Researcher: The target is the probable Brix domain-containing ribosomal biogenesis protein from the TACK group.

Target sequence: MPLFITTSRRPTRRVRSFCKELSKVFPRAAYVNRGKMNLEEVLLEASARKAGYALIVNVRKGNPGRIDLYDVSLKKLKTSFVCLGVKLAREMGVTPSPLRNAAVMVEGEGKLEVLGRVLAEALDLPILKLEEQSYPNVYHSAVLLSPRRGYLGALNFLDLVSRKPVGPLIRVKCLLPVEDLDA

Starting minibinder: SLYEALKKGHLAYNENFKRFISKLREEKGELPEEEKEIASKFISGLYDVNYKIANAQPKLIEEARKAEQ

Backbone model:
């Protein structure tokens, strides 16, 4: 599988629910309870499951906060970003559904595109740049990154056939410097 | 139709790319530690090339669809 998903230690129910929703949206991902594992043990568990990447959701004031993405075999932080205003799929009246024939689709350039490329690699998905919305009917699902005023952007999970969301809404405030972070 | 053939080919290309990358990641995991960083850069470079393909091929497939209408 490409992606291992877990939390920081002592997660809230809301953070666990967020990770479980992500694992339902990403059919090639697995959510694993953090338990007592330190970071090294998390990376060993991810390696044992043959994951290329580990995604760790930290808690901020009871909510999903900083998300850290590690390259498992290198044991190195690949990217880190701050979430503000995560909305669970269930809070939008949406049942999380698996992506199928999916691509990461990025509106805009700069750091949002950088984040999109790293996510596409971690999810093992193709990545497209959105121009004028004239995309062909090749893909059935999208991981959409779009700019938002006051934020770096938003991450949406969409079924392009039904035109409905299929996962949580993630508002990304900013990317963090990689060398400054420990899980 | 041409459209359907190209669409099928692109999706097959995506699946083959995933299989290829999966094998490279397994081989990377078996390398000595000092060699893993170079292997990671090689894999990331393949994703950079694949980004250009993923942007170009869907546009050509759409052109085929419009030409058939």
């Amino acid at each position: 599988m490409p992606l291992f998903i877990t939390t920081s230690r002592r997660p809230t129910r809301r953070v666990r629910s967020f990770c479980k929703e992500l694992s339902k949206v990403f059919p090639r991902a697995a959510y694993v309870n953090r338990g007592k594992m330190n970071l090294e043990e998390v990376l060993l568990e991810a390696s044992a499951r043959k994951a290329g990447y580990a995604l760790i959701v930290n808690v901020r004031k009871g909510n999903p906060g900083r998300i850290d993405l590690y390259d498992v075999s290198l044991k190195k932080l690949k990217t880190s970003f701050v979430c503000l205003g995560v909305k669970l799929a269930r809070e939008m009246g949406v049942t999380p559904s698996p992506l199928r024939n999916a691509a990461v689709m990025v509106e805009g350039e700069g750091k949002l595109e950088v984040l999109g490329r790293v996510l596409a690699e971690a999810l093992d998905l193709p990545i497209l740049k959105l121009e004028e919305q004239s995309y062909p009917n090749v893909y059935h699902s999208a991981v959409l990154l779009s700019p938002r005023r006051g934020y770096l952007g938003a991450l949406n999970f969409l079924d392009l056939v039904s035109r409905k969301p299929v996962g949580p809404l993630i508002r990304v405030k900013c990317l963090l410097p990689v060398e400054d972070l420990d899980a | 139709s041409l459209y359907e053939a190209l669409k099928k080919g692109h999706l097959a290309y995506n699946e083959n790319f995933k299989r290829f990358i999966s094998k490279l990641r397994e081989e990377k995991g078996e390398l000595p530690e000092e060699e893993k960083e170079i292997a990671s850069k090689f894999i990331s470079g393949l994703y950079d090339v694949n980004y250009k393909i993923a942007n170009a091929q869907p546009k050509l497939i759409e052109e085929a669809r419009k030409a058939e209408q």

Modeller: Every structure and outcome here comes from computational prediction, with no measurement of binding.

Researcher: If the binder carried F20L, how would it fare against the starting design?

Modeller: It is predicted to bind worse. Neither phenylalanine nor leucine at this helix 1 position keeps a steady hold on the target. The binder's N55 gains packing against target K129, so the contacts don't explain the decline. The starting sequence remains the working design.

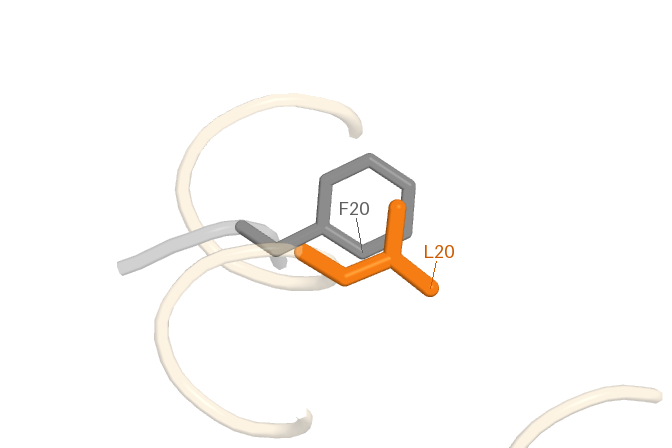
F20L is shown with the old side chain gray and the new one orange; target residues, blue in close-ups, are too distant to appear here. In every panel, a dashed line is a polar contact in that particular model; the discussion ignores those that don't recur across predictions.

Researcher: Should I worry about what Y3F+Y47H does to binding?

Modeller: Yes, binding is predicted to worsen. On helix 2, the binder's Y47 rests against target E121 and hydrogen-bonds to target D124. The shorter histidine keeps only the packing, although binder R25 gains a salt bridge to D124. On helix 1, Y3F loses a glancing contact with target N137. Either change could be responsible, and both are dropped.

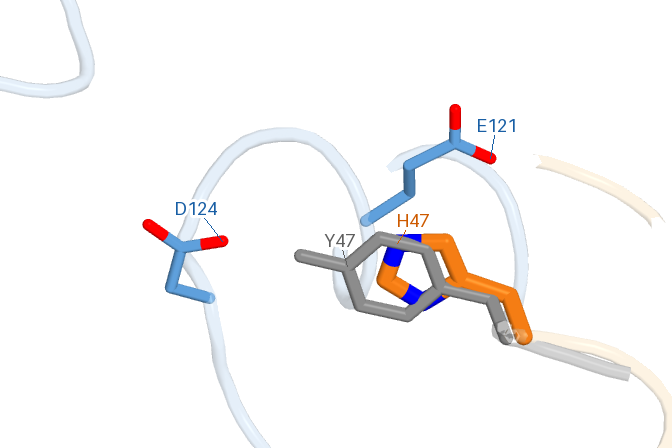
Y47H is shown with target E121 and D124.

Researcher: Claim: L11Y+E62A binds better than the working design. Agree or disagree?

Modeller: Disagree; it is modelled as worse. Binder position 11, on helix 1, goes from grazing target V138 to packing against target N101, and binder H10 gains packing with target Y139. On helix 2, alanine gives up E62's contact with target P136. That loss may outweigh the gains, but the two effects can't be separated.

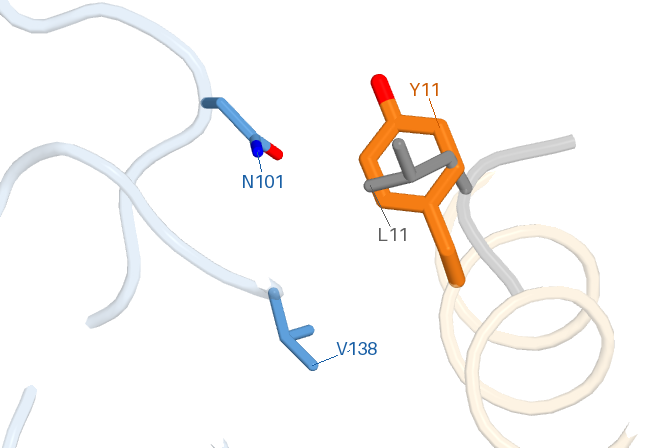
L11Y is shown with target N101 and V138.

Researcher: How would a binder carrying S44Y+Y51L compare?

Modeller: Likely far worse, with no reliable placement on the target. In the working design's helix 2, S44 hydrogen-bonds to target E121, while Y51 hydrogen-bonds to target E113 and lies against it and target R117, I127 and L128. Tyrosine may crowd position 44, and leucine may cover too little of the surface that Y51 spans.

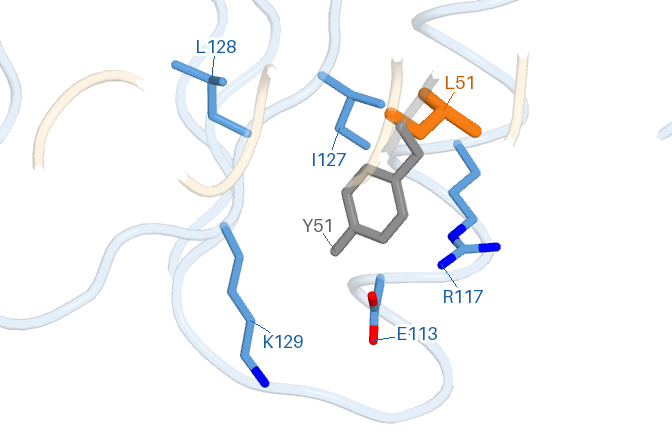
Y51L is laid onto the earlier design's pose, beside target E113, R117, I127, L128 and K129.

Researcher: Is K7R+I43L any cause for concern?

Modeller: Yes, predicted binding is far worse, and the mutant's position is too uncertain to read new contacts. In the working design, K7 on helix 1 hydrogen-bonds to the backbone of target N137, and I43 on helix 2 just brushes target E121. Both changes are chemically conservative, and these contacts don't account for so large a fall.

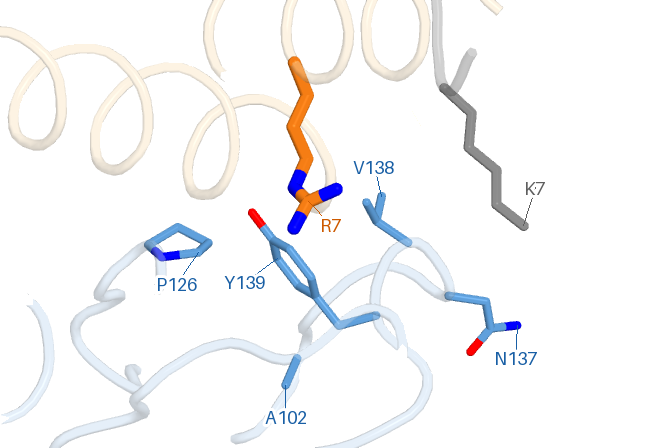
K7R is laid onto the earlier design's pose, near target N137, V138 and Y139.

Researcher: Suppose I claim S44N+Y51W is the better binder. Do you agree?

Modeller: No, it is computed to be far worse, with no dependable bound arrangement. Asparagine is larger than the serine that bonds to target E121. Tryptophan stays aromatic, but is bulkier than tyrosine and lacks the hydroxyl that reaches target E113. The fit may be tight at one or both positions, so S44 and Y51 stay.

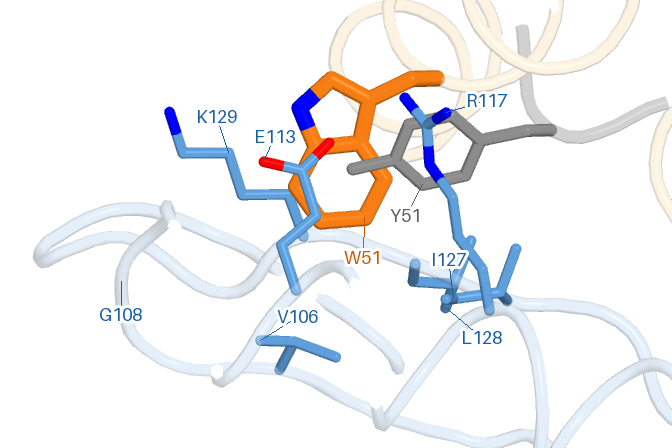
Y51W is shown among target V106, G108, E113, R117, I127, L128 and K129.

Researcher: How would D48E fare against the working design?

Modeller: Likely worse. The binder's D48, on helix 2, forms a salt bridge with target R117, whereas glutamate makes no lasting target contact. The charge is the same, so the extra methylene probably puts the carboxylate out of position.

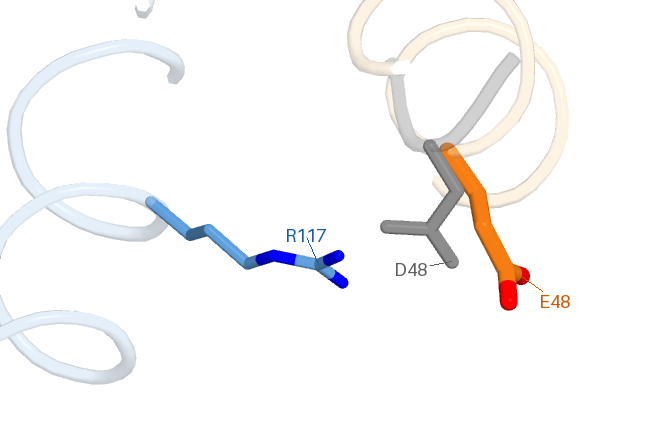
D48E is shown with target R117.

Researcher: Should I be uneasy about K7Y+E62L?

Modeller: Yes, binding is expected to be far worse, and no trustworthy placement emerges. The binder loses both the lysine that bonds to the backbone of target N137 and the glutamate that lies against target P136. Both mutants replacing K7 fall sharply, which suggests it matters, but each carries a second change.

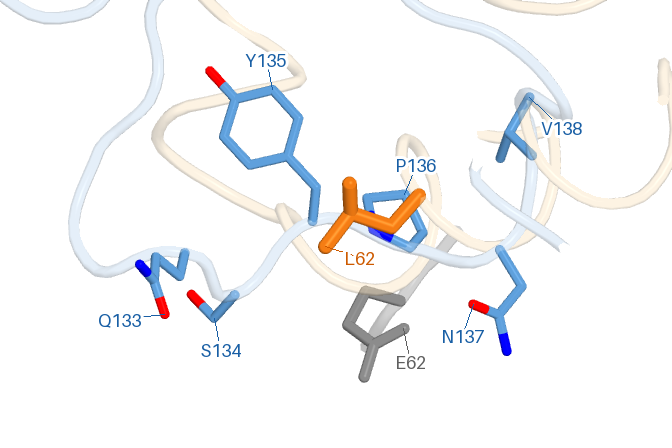
E62L is laid onto the earlier design's pose, beside target residues Q133 through V138.

Researcher: Claim: P58M improves on the working design. Agree or disagree?

Modeller: Agree, it is predicted to bind better. On helix 2, proline sits against target P136, while the longer, flexible methionine reaches target L128, Y135 and V138. Broader hydrophobic contact plausibly helps, and removing a proline may also steady the helix. Binder H10 gains packing with target Y139, and binder N14 now meets target P126 and hydrogen-bonds to Y139, although binder I61 leaves V138. P58M joins the working design.

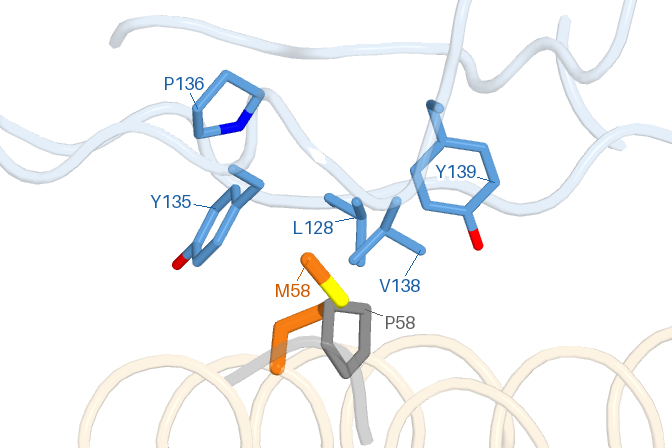
P58M is shown with target L128, Y135, P136, V138 and Y139.

Researcher: If that design also carried D48S+A54N, how would it do?

Modeller: Likely far better. Both sit on helix 2. Serine replaces the salt bridge to target R117 with a hydrogen bond, so charge seems dispensable there. Alanine only skims target I127 and L128, whereas asparagine's amide hydrogen-bonds to the I127 backbone.

Elsewhere, binder R25 gains a salt bridge to target D124, and binder I43 and Y47 settle against target E121 and A120 respectively. Hydrogen bonds disappear between binder N14 and target Y139, binder Y47 and target D124, and binder Y51 and target E113. Neither change can take sole credit, and both carry forward.

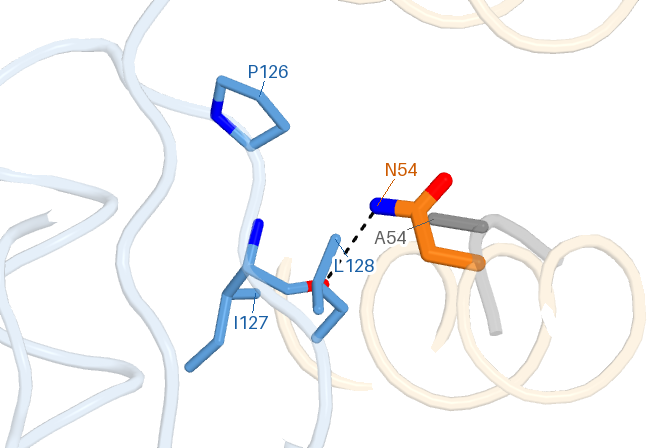
A54N is shown with target P126, I127 and L128.

Researcher: Should I worry about adding F20L+N55T?

Modeller: No, it is predicted to enhance binding. Binder position 20 still has no steady target contact. On helix 2, threonine packs against target K129 and bonds to its backbone, just as asparagine does. The gains are indirect: binder Y51 meets target V106, and binder K59 forms a salt bridge with target E131. F20L alone fares worse in the starting design, which hints at N55T, but the background now differs. Both enter the working design.

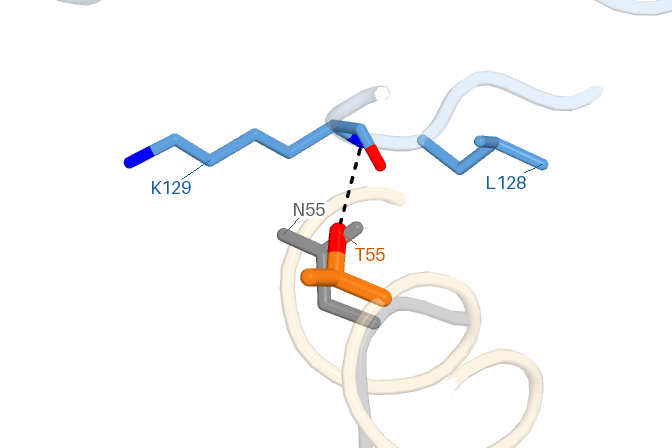
N55T is shown with target L128 and K129.

Researcher: Claim: L11F+K36R is a better binder still. Agree or disagree?

Modeller: Disagree; it is predicted to be about equal. Phenylalanine at binder position 11 lies against target V138, as leucine does. On helix 2, K36R turns a faint contact with target S73 and L74 into a hydrogen bond to the S73 backbone, with no evident net benefit. Neither change is kept.

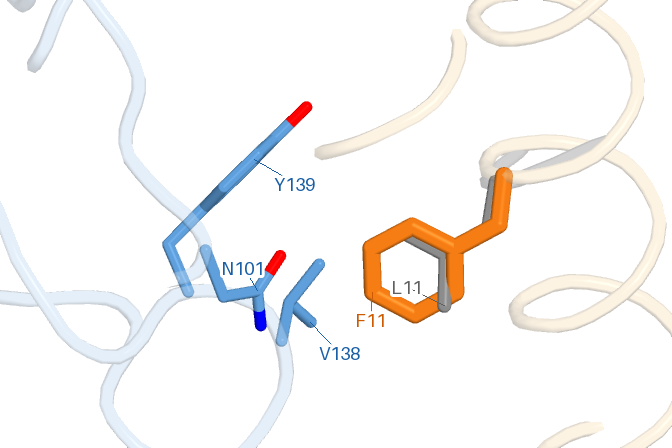
L11F is shown with target N101, V138 and Y139.

Researcher: Where would H10W+K28T stand relative to the working design?

Modeller: Likely worse. Both are on helix 1. Tryptophan packs against target L128, V138 and Y139 but loses histidine's hydrogen bond to Y139. The short threonine loses lysine's salt bridge to target D71 and hydrogen bond to target S73. Binder E37 gains contact with target L74, but binder R25, S40 and S48 lose their respective links to target D124, D71 and R117. The added packing apparently can't repay these polar losses.

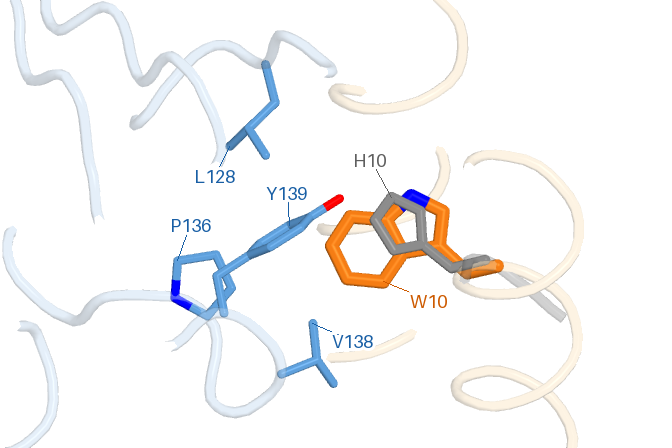
H10W is shown with target L128, P136, V138 and Y139.

Researcher: Need I be concerned about R25M+K59D?

Modeller: No, predicted binding is about the same. On helix 1, R25 touches target M1, bonds to the backbone of target E121 and pairs with target D124; methionine instead rests on target G52 and Y53. On helix 2, K59D loses the salt bridge to target E131. Binder E37 gains packing with target L74, while binder K28 loses its bond to target S73. New packing may offset the losses, and the working design stands.

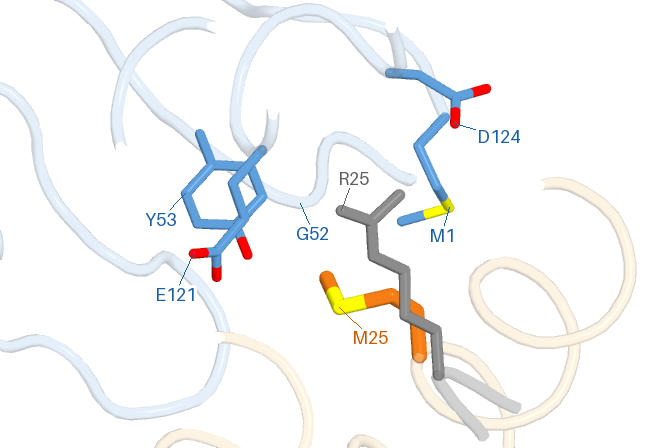
R25M is shown with target M1, G52, Y53, E121 and D124.

Researcher: Would you agree that K41L+E62R binds better?

Modeller: No, it is modelled as roughly equal. On helix 2, position 41 makes no consistent target contact with either side chain. E62R removes a negative charge near target E132, but arginine only grazes target E131 and S134, and binder Y51 loses its packing with target V106. The pair is set aside.

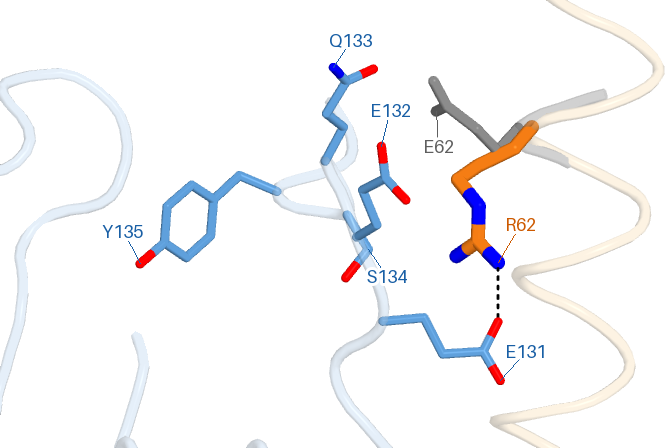
E62R is shown with target residues E131 through Y135.

Researcher: Which design is best overall?

Modeller: The one carrying F20L+D48S+A54N+N55T+P58M. It is predicted to bind far better than the start, with a confidently modelled interface.

Final sequence: SLYEALKKGHLAYNENFKRLISKLREEKGELPEEEKEIASKFISGLYSVNYKINTAQMKLIEEARKAEQ

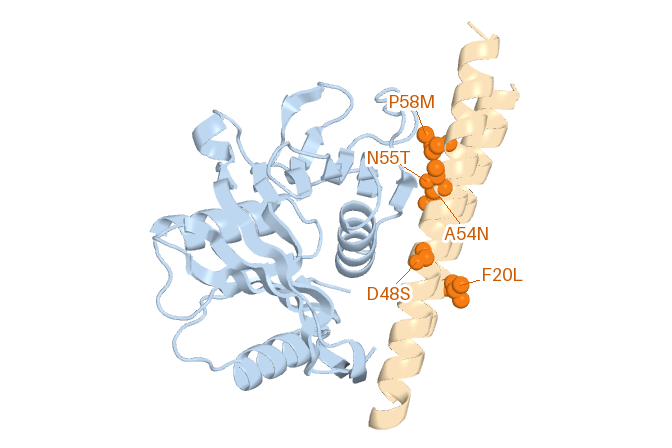
The whole final complex is shown with the target pale blue, the binder pale orange and side chains that differ from the start as orange spheres.

Researcher: What does this target want from a binder?

Modeller: The predictions favor a helix 2 that engages the target strand from I127 to K129. That means tyrosine at binder position 51 for broad packing, with asparagine at 54 and threonine at 55 to bond to the strand's backbone. They also favor hydrophobic methionine at 58 against target V138, serines at 44 and 48 for target E121 and R117, and tyrosine at 47 over target A120 and E121. On helix 1, they favor keeping K7 by target V138, H10 bonded to target Y139 and K28 paired with target D71.

They argue against glutamate at 48, replacing S44 and Y51 together, and giving up the polar contacts of H10 and K28. The pairs tried at binder positions 11 and 36, 25 and 59, and 41 and 62 are tolerated without predicted gain. Most of these preferences rest on paired changes, so the clearest are those seen in isolation: methionine over proline at 58, and a side chain at 48 that keeps contact with target R117.